Engineer: The target is small ribosomal subunit protein uS9 from Bacteroidota. The site is a face of beta strands and flanking loops, where aromatic and aliphatic side chains lie among polar and charged ones. How does a helical minibinder cover the greasy parts without cutting polar groups off from water and leaving them unpaired?

The target sequence is: METIINAVGRRKAAVARVYLFKAVSSTPSILINGRNLDQYFPIKELAAKVTDPINTVETGKNYDVKITVNGGGLKGQAEAIRMGISRALVKANADDRKPLKEKKFLTRDAREVERKKFGKRKARRSTQFSKR

The starting binder, 93 residues long, is: SEEAARDQAIVNRMWGLHGEAMQPGVDLKRVVRRMIRAAEKLAKKFPSLRRALERLREVLRGGSKAEMREAVEEIRIRAYLAVRRAIERRARQ

Folding the sequences together gives this model.
Amino acid sequence: METIINAVGRRKAAVARVYLFKAVSSTPSILINGRNLDQYFPIKELAAKVTDPINTVETGKNYDVKITVNGGGLKGQAEAIRMGISRALVKANADDRKPLKEKKFLTRDAREVERKKFGKRKARRSTQFSKR
Amino acid sequence: SEEAARDQAIVNRMWGLHGEAMQPGVDLKRVVRRMIRAAEKLAKKFPSLRRALERLREVLRGGSKAEMREAVEEIRIRAYLAVRRAIERRARQ
Repeated sequence: METIINAVGRRKAAVARVYLFKAVSSTPSILINGRNLDQYFPIKELAAKVTDPINTVETGKNYDVKITVNGGGLKGQAEAIRMGISRALVKANADDRKPLKEKKFLTRDAREVERKKFGKRKARRSTQFSKR
Repeated sequence: SEEAARDQAIVNRMWGLHGEAMQPGVDLKRVVRRMIRAAEKLAKKFPSLRRALERLREVLRGGSKAEMREAVEEIRIRAYLAVRRAIERRARQ
């Protein structure tokens, strides 16, 4: 039996369910809600968000990727898919975690990074960051 | 092959129907009926789908929305695996 690797990615209202299957051919495929990548995301910027985690790690070429996504707008969906693919790749190969984490593909959104920059910089308004 | 491409297209449609089933406000019974039609095309060739297909028919007759979504989710994965195994067997010949 083939091992099924899956993960969930989220961004705003978007939820992406990602399944990785061992690639059948030398040209692995991406399916999103029954459509190929270019059909679902004709805007190249959004399509690139889907391929980024796959291209970040050497093992990404080993998989056909099947995705069901719902909720949010197309940008949120592309980001949810990026997170979901990244999490699935880590499940498949733990060594892929470091490069995906460095690209911030494993977090729900970039606000975690901005919070460290902003909430910590109350000086923009009033503040005393005596020990931060 | 053309047969494999046809089977893959049916699987792709089933994964799209699962995406529809997950949308708020969807007519879930319509999605289940469409999933049954797609699965019937494969089940003649892939007997392993027959139990999951009968489950779809059962949930259409009297299942909850949660049961319908679960049945739709299961059969699209089983259909993909059945078609993929057939492709892999042919490639080994």

Analyst: All the structures and changes in binding we discuss are computed predictions, not laboratory measurements. The starting binder meets the site with helices 1 and 4, which lie over the target's Tyr19, Phe21 and Leu31 and reach their polar neighbours. Each trial is compared with the parent sequence, meaning the best design so far.

Engineer: What does Arg76Tyr, in helix 4, do?

Analyst: It ranks worse. The binder's arginine lies against the target's Tyr19 and hydrogen bonds to it, while the tyrosine variant has no reliably predicted placement on the target. A rigid ring may fit poorly where a flexible chain can adjust, though that is an inference. Arg76 stays.

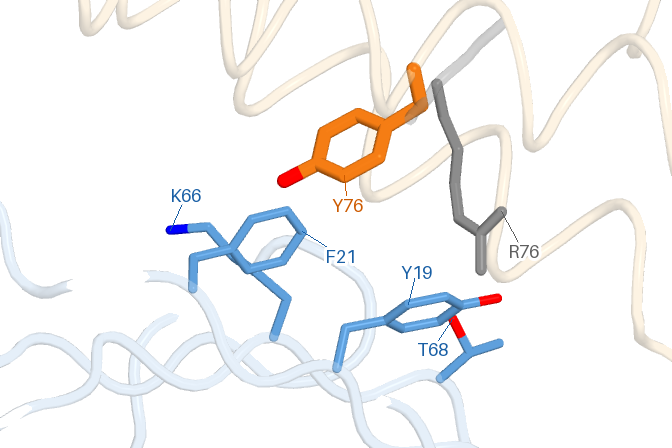
Arg76Tyr is shown with the old side chain in gray, the new one in orange, and the target's Tyr19, Phe21, Lys66 and Thr68 in blue. Here and below, any dashes link polar atoms that lie close in one sampled model; the text counts only contacts that most of the models share.

Engineer: And His18Phe, in helix 1?

Analyst: That also ranks worse. The binder's His18 touches the target's Thr68 and forms a hydrogen bond with it. Phenylalanine keeps a flat ring but has no nitrogen for that bond, which may be the cost. The variant's position is too uncertain to read new contacts from.

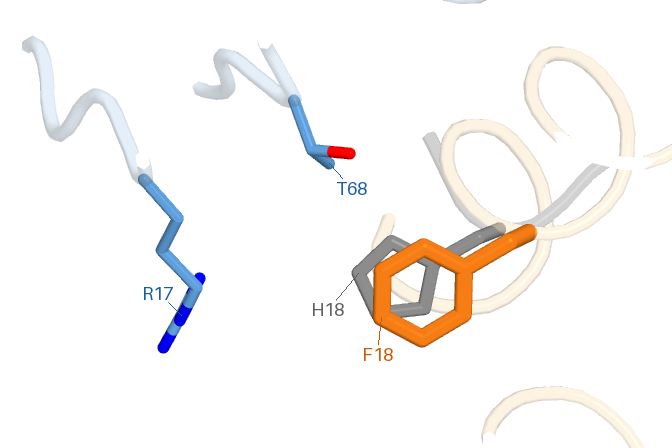
His18Phe is shown with the target's Arg17 and Thr68.

Engineer: How does Met22Asp/Tyr80Leu fare?

Analyst: The pair ranks far worse, with no dependable model of the complex. In the parent sequence, Met22 of helix 1 rests on the target's Asn70, and Tyr80 of helix 4 on its Phe21 and Lys66. Aspartate puts a short, charged group in place of a nonpolar chain, and leucine removes a broad aromatic face. Either edit, or both, could be responsible.

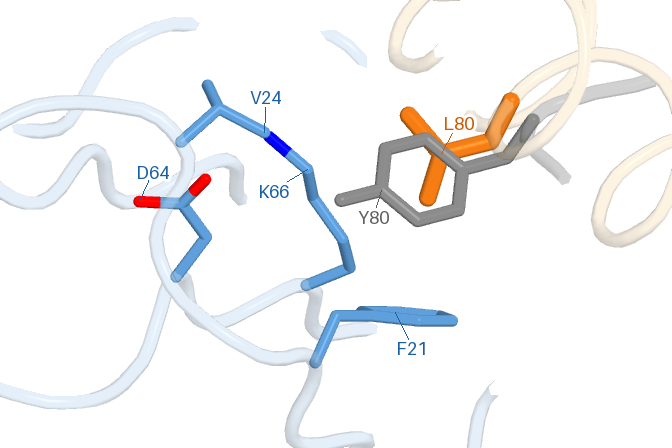
Tyr80Leu is shown with the target's Phe21, Val24, Asp64 and Lys66.

Engineer: What about Gly19Ala/Glu88Gln?

Analyst: This ranks better and becomes the parent sequence. In helix 1, the binder's Gly19 only grazes the target's Asn33 and Thr68, whereas alanine's methyl group settles against Asn33. In helix 4, Glu88 has no lasting contact, but the uncharged glutamine lies against the target's Val24. Elsewhere, the binder's Glu73 gains a salt bridge to the target's Arg17, and its Arg76 loses its packing against the target's Tyr19. Both edits add contact, and alanine generally suits helices better than glycine does, but the credit cannot be divided.

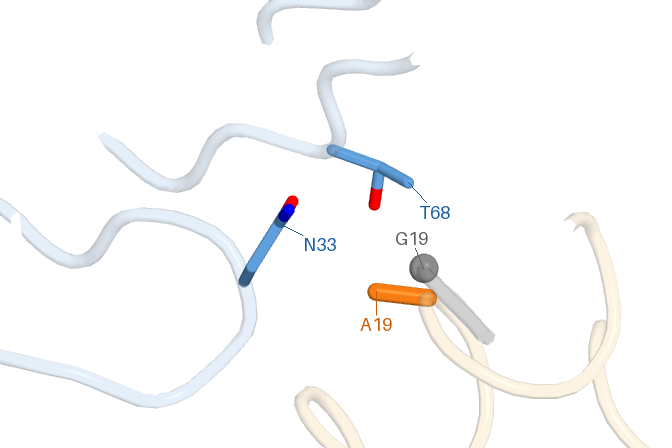
Gly19Ala is shown with the target's Asn33 and Thr68.

Engineer: What happens with Trp15Asp/Arg76Phe?

Analyst: It ranks far worse. The binder's Trp15, in helix 1, spreads across the target's Tyr19, Phe21, Leu31 and Lys66, while Arg76 now just brushes Tyr19 and Thr68. The variant cannot be placed with confidence. Trading a large ring for a small carboxylate on a mostly hydrophobic patch is a plausible cause, but the phenylalanine may contribute too.

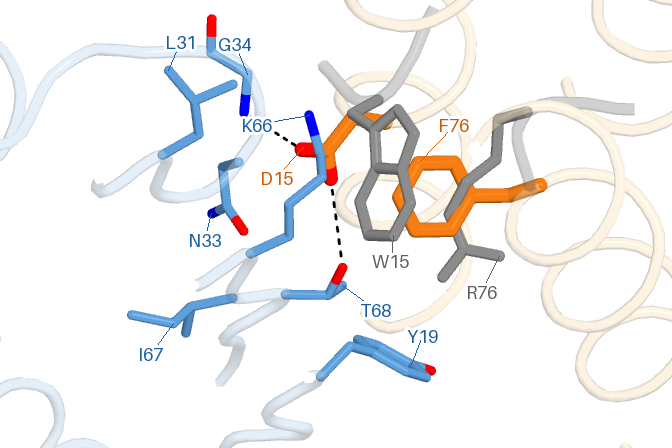
Trp15Asp/Arg76Phe is shown with target residues including Tyr19, Leu31, Lys66 and Thr68.

Engineer: And Glu73Arg/Arg84Tyr, both in helix 4?

Analyst: Again the design ranks far worse, and its docking is uncertain. The binder's Glu73 pairs with the target's Arg17. Its Arg84 forms a salt bridge with the target's Glu2, hydrogen bonds to the backbone of Lys22, and lies along Lys22 and Val24. The edits remove both charge pairings and could set a positive charge against Arg17. That may explain the drop, though neither edit is tested alone.

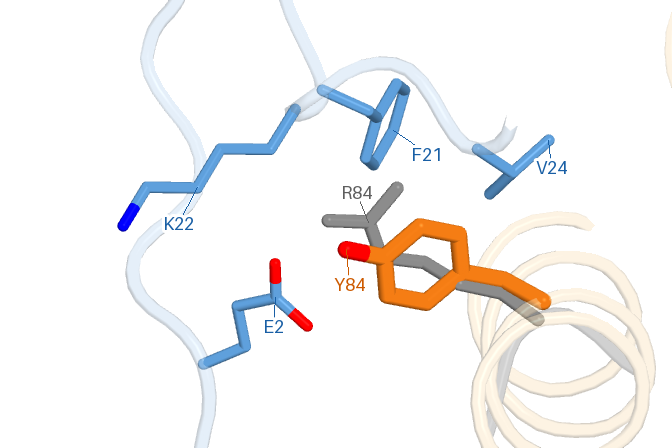
Arg84Tyr is shown with the target's Glu2, Phe21, Lys22 and Val24.

Engineer: Where does Gly16Ala, in helix 1, rank?

Analyst: About level with the parent sequence, so glycine stays. Both residues only skim the target's Asn33 and Gly34. The added methyl group apparently finds little to rest on.

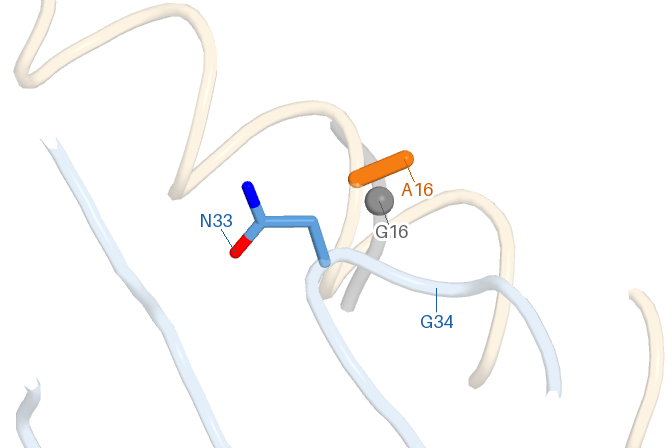
Gly16Ala is shown with the target's Asn33 and Gly34.

Engineer: What does Asn12Phe do, a turn earlier in that helix?

Analyst: It ranks far worse. The binder's Asn12 sits against the target's Leu31, and the variant yields no trustworthy arrangement. Phenylalanine beside leucine sounds chemically suitable, but the ring may simply be too large for the space.

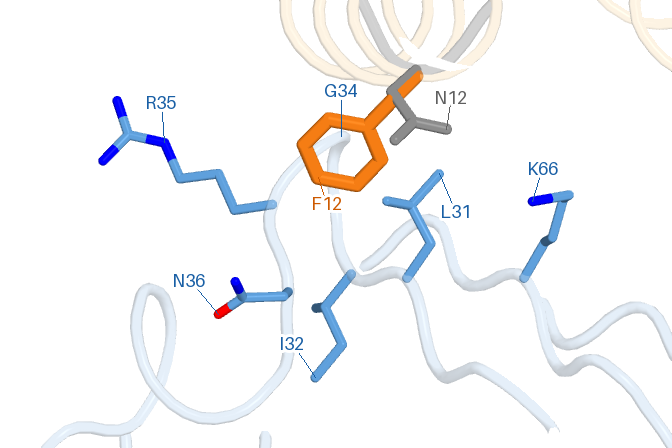
Asn12Phe is laid onto the earlier design's pose, with target residues including Leu31, Gly34 and Lys66.

Engineer: How about Gln23Glu, in the loop after helix 1?

Analyst: That edit ranks better and is carried forward. Glutamine hardly reaches the target's Asn70, while glutamate hydrogen bonds to it. A carboxylate is a strong acceptor for an amide's hydrogens, which may explain the gain at nearly the same size. The binder's Ala19 also comes to rest on the target's Thr68, although its Glu73 loses the salt bridge to Arg17.

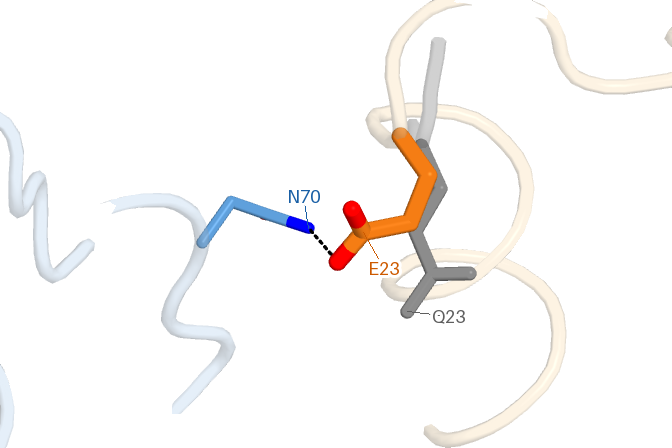
Gln23Glu is shown with the target's Asn70.

Engineer: What comes of Tyr80Leu/Arg84Ile?

Analyst: The result ranks far worse, with no reliable new contacts to inspect. The binder's Tyr80 covers the target's Phe21 and Lys66, and its Arg84 engages Glu2, the Lys22 backbone and Val24. The replacements are hydrophobic but shorter, and isoleucine can make neither of arginine's polar links. Tyr80Leu has now appeared in two large drops, always with another edit, so its own effect is unresolved.

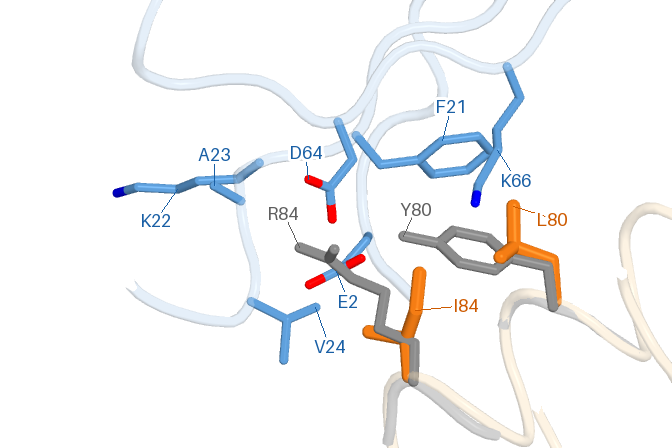
Tyr80Leu/Arg84Ile is laid onto the earlier design's pose, with target residues including Glu2, Phe21, Lys22, Val24 and Lys66.

Engineer: And Arg76Met?

Analyst: Methionine ranks better and joins the parent sequence. Where arginine makes only glancing contact with the target's Tyr19 and Thr68, methionine lies against Tyr19. Packing improves around it too: the binder's Trp15 and Ile77 gain contact with the target's Phe21, and its Glu73 with Tyr19. Since tyrosine ranks worse here, and phenylalanine is part of a far worse pair, the position seems to favor a flexible, nonpolar chain over a charge or a ring.

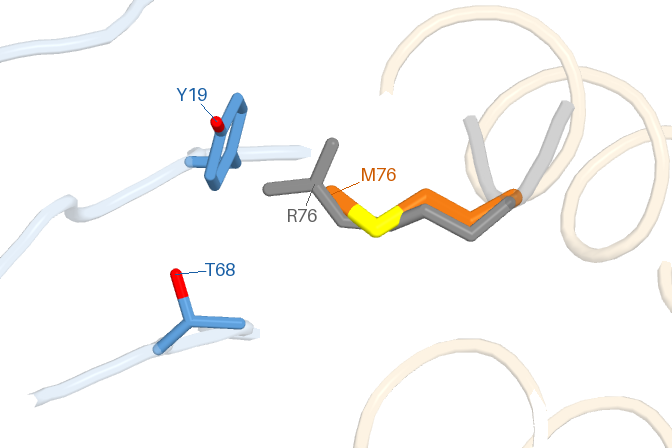
Arg76Met is shown with the target's Tyr19 and Thr68.

Engineer: What does Val59Ala do, in helix 3?

Analyst: The ranking is essentially unchanged, and valine stays. Neither side chain has a steady contact with the target, so trimming it removes nothing from the modelled interface.

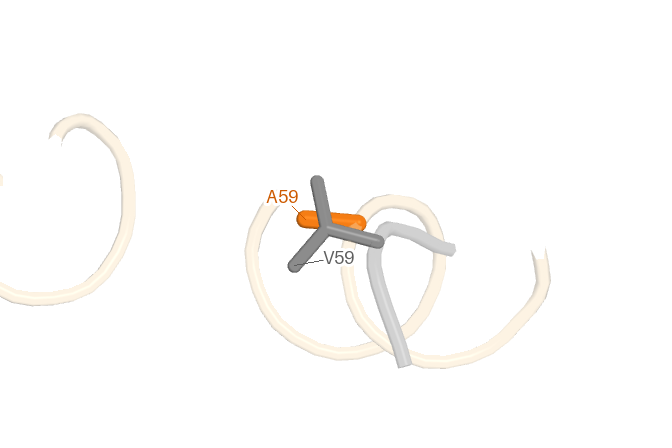
Val59Ala is shown, with no target residue close enough to draw.

Engineer: How does Trp15Leu fare?

Analyst: It ranks far worse. Tryptophan spans the target's Tyr19, Phe21, Leu31 and Lys66, whereas leucine keeps Lys66 and picks up Gly34. The binder's His18 gains contact with the target's Tyr19, but its Asn12 loses packing against Leu31, and its Glu23 against Asn70. This edit is isolated, and it suggests that being hydrophobic is not enough: the patch seems to need the breadth of the indole ring. That also fits the earlier drop involving aspartate.

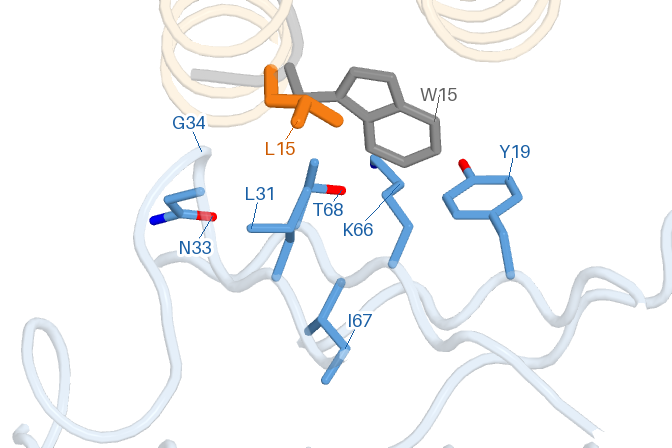
Trp15Leu is shown with target residues including Tyr19, Leu31, Gly34 and Lys66.

Engineer: What about Arg78Lys?

Analyst: It ranks about the same and is not kept. Although the binder's position 78 is in helix 4, neither residue engages the target steadily, and the positive charge is preserved.

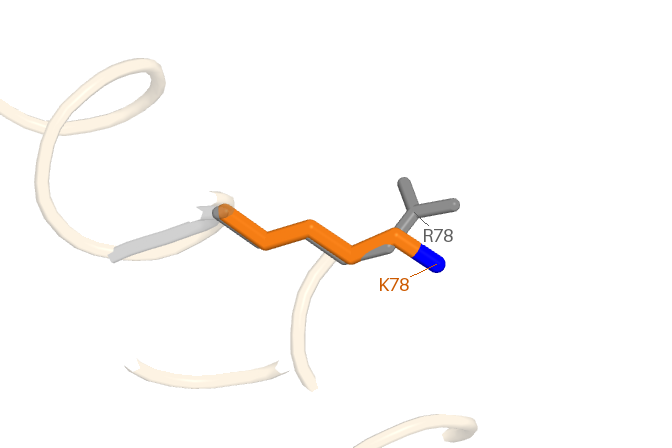
Arg78Lys is shown, with no target residue near enough to draw.

Engineer: And the combination Ala38Leu/Arg78Lys?

Analyst: There is no real change in rank, so the parent sequence stands. The binder's position 38 is in helix 2, and like position 78 it has no lasting target contact before or after the edit.

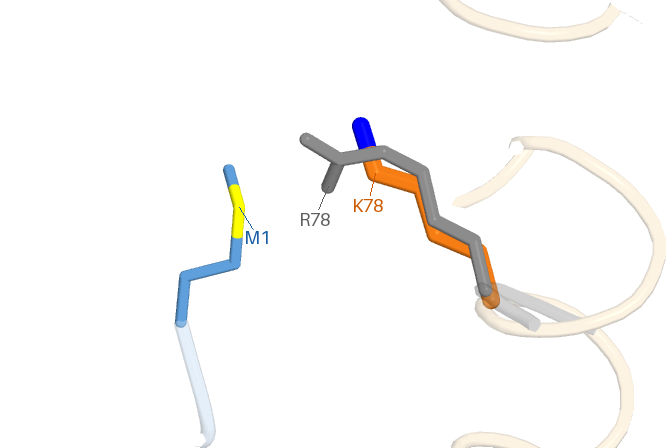
Arg78Lys is shown with the target's Met1.

Engineer: What does Ala38Leu do alone?

Analyst: It too ranks about level and is left out. The larger side chain still makes no steady contact with the target. With each edit neutral alone, there is no sign that the pair hides a gain cancelled by a loss.

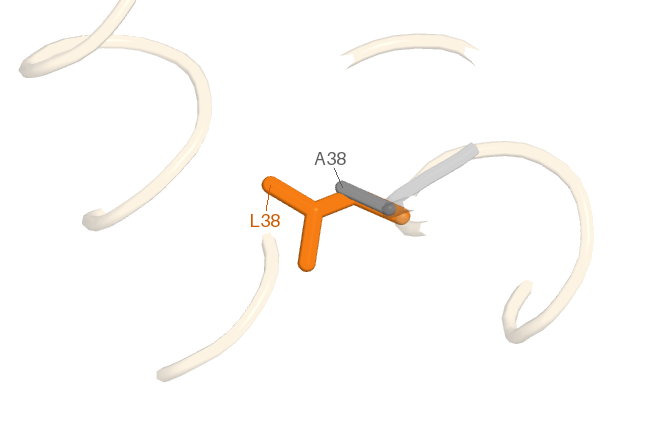
Ala38Leu is shown, with no target residue close enough to draw.

Engineer: Which design ranks best overall?

Analyst: The one carrying Gly19Ala/Gln23Glu/Arg76Met/Glu88Gln. It ranks far better than the start, and its interface is predicted with confidence, although whether it really binds is unknown.

Its sequence is: SEEAARDQAIVNRMWGLHAEAMEPGVDLKRVVRRMIRAAEKLAKKFPSLRRALERLREVLRGGSKAEMREAVEEIMIRAYLAVRRAIQRRARQ

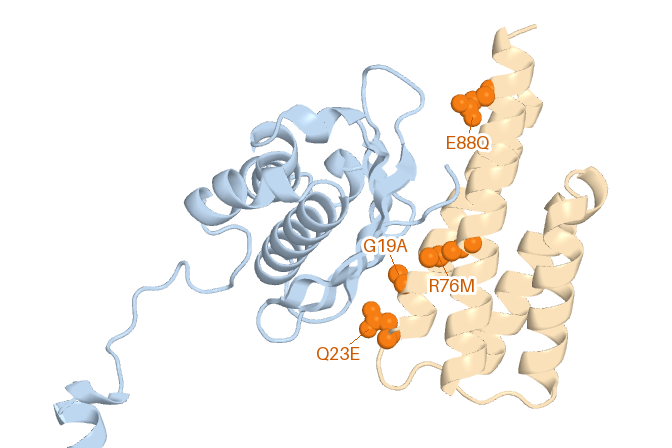
The whole final complex is shown with the target in pale blue, the binder in pale orange, and the side chains that differ from the start as orange spheres.

Engineer: So what does this target want from a binder?

Analyst: The predictions favor broad, well-fitted cover over the target's Tyr19, Phe21 and Leu31. On the binder, the clearest evidence is for a large aromatic ring at Trp15 and a flexible, nonpolar chain at Met76. Ile77, Tyr80 and Leu81 complete that cover, though none is tested alone.

Around it, they favor matched polar groups: the binder's His18 hydrogen bonds to the target's Thr68, and its Glu23 to Asn70. In the final model, the binder's Glu73 bonds to the target's Tyr19, while its Arg84 holds the Lys22 backbone and pairs with Asp64 instead of Glu2. Those partners shift between designs, so no particular salt bridge looks essential. The binder's small Ala19, against the target's Asn33 and Thr68, and its neutral Gln88, against Val24, are favored as a pair.

The predictions disfavor shrinking the binder's Trp15, putting phenylalanine at 12 or 18 or tyrosine at 76, and the paired edits that remove Tyr80 or Arg84. The edits at 16, 38, 59 and 78, which have little or no target contact, make no clear difference. What they favor is a hydrophobic centre shaped to the target's aromatic rings, with hydrogen bonding partners kept around its rim.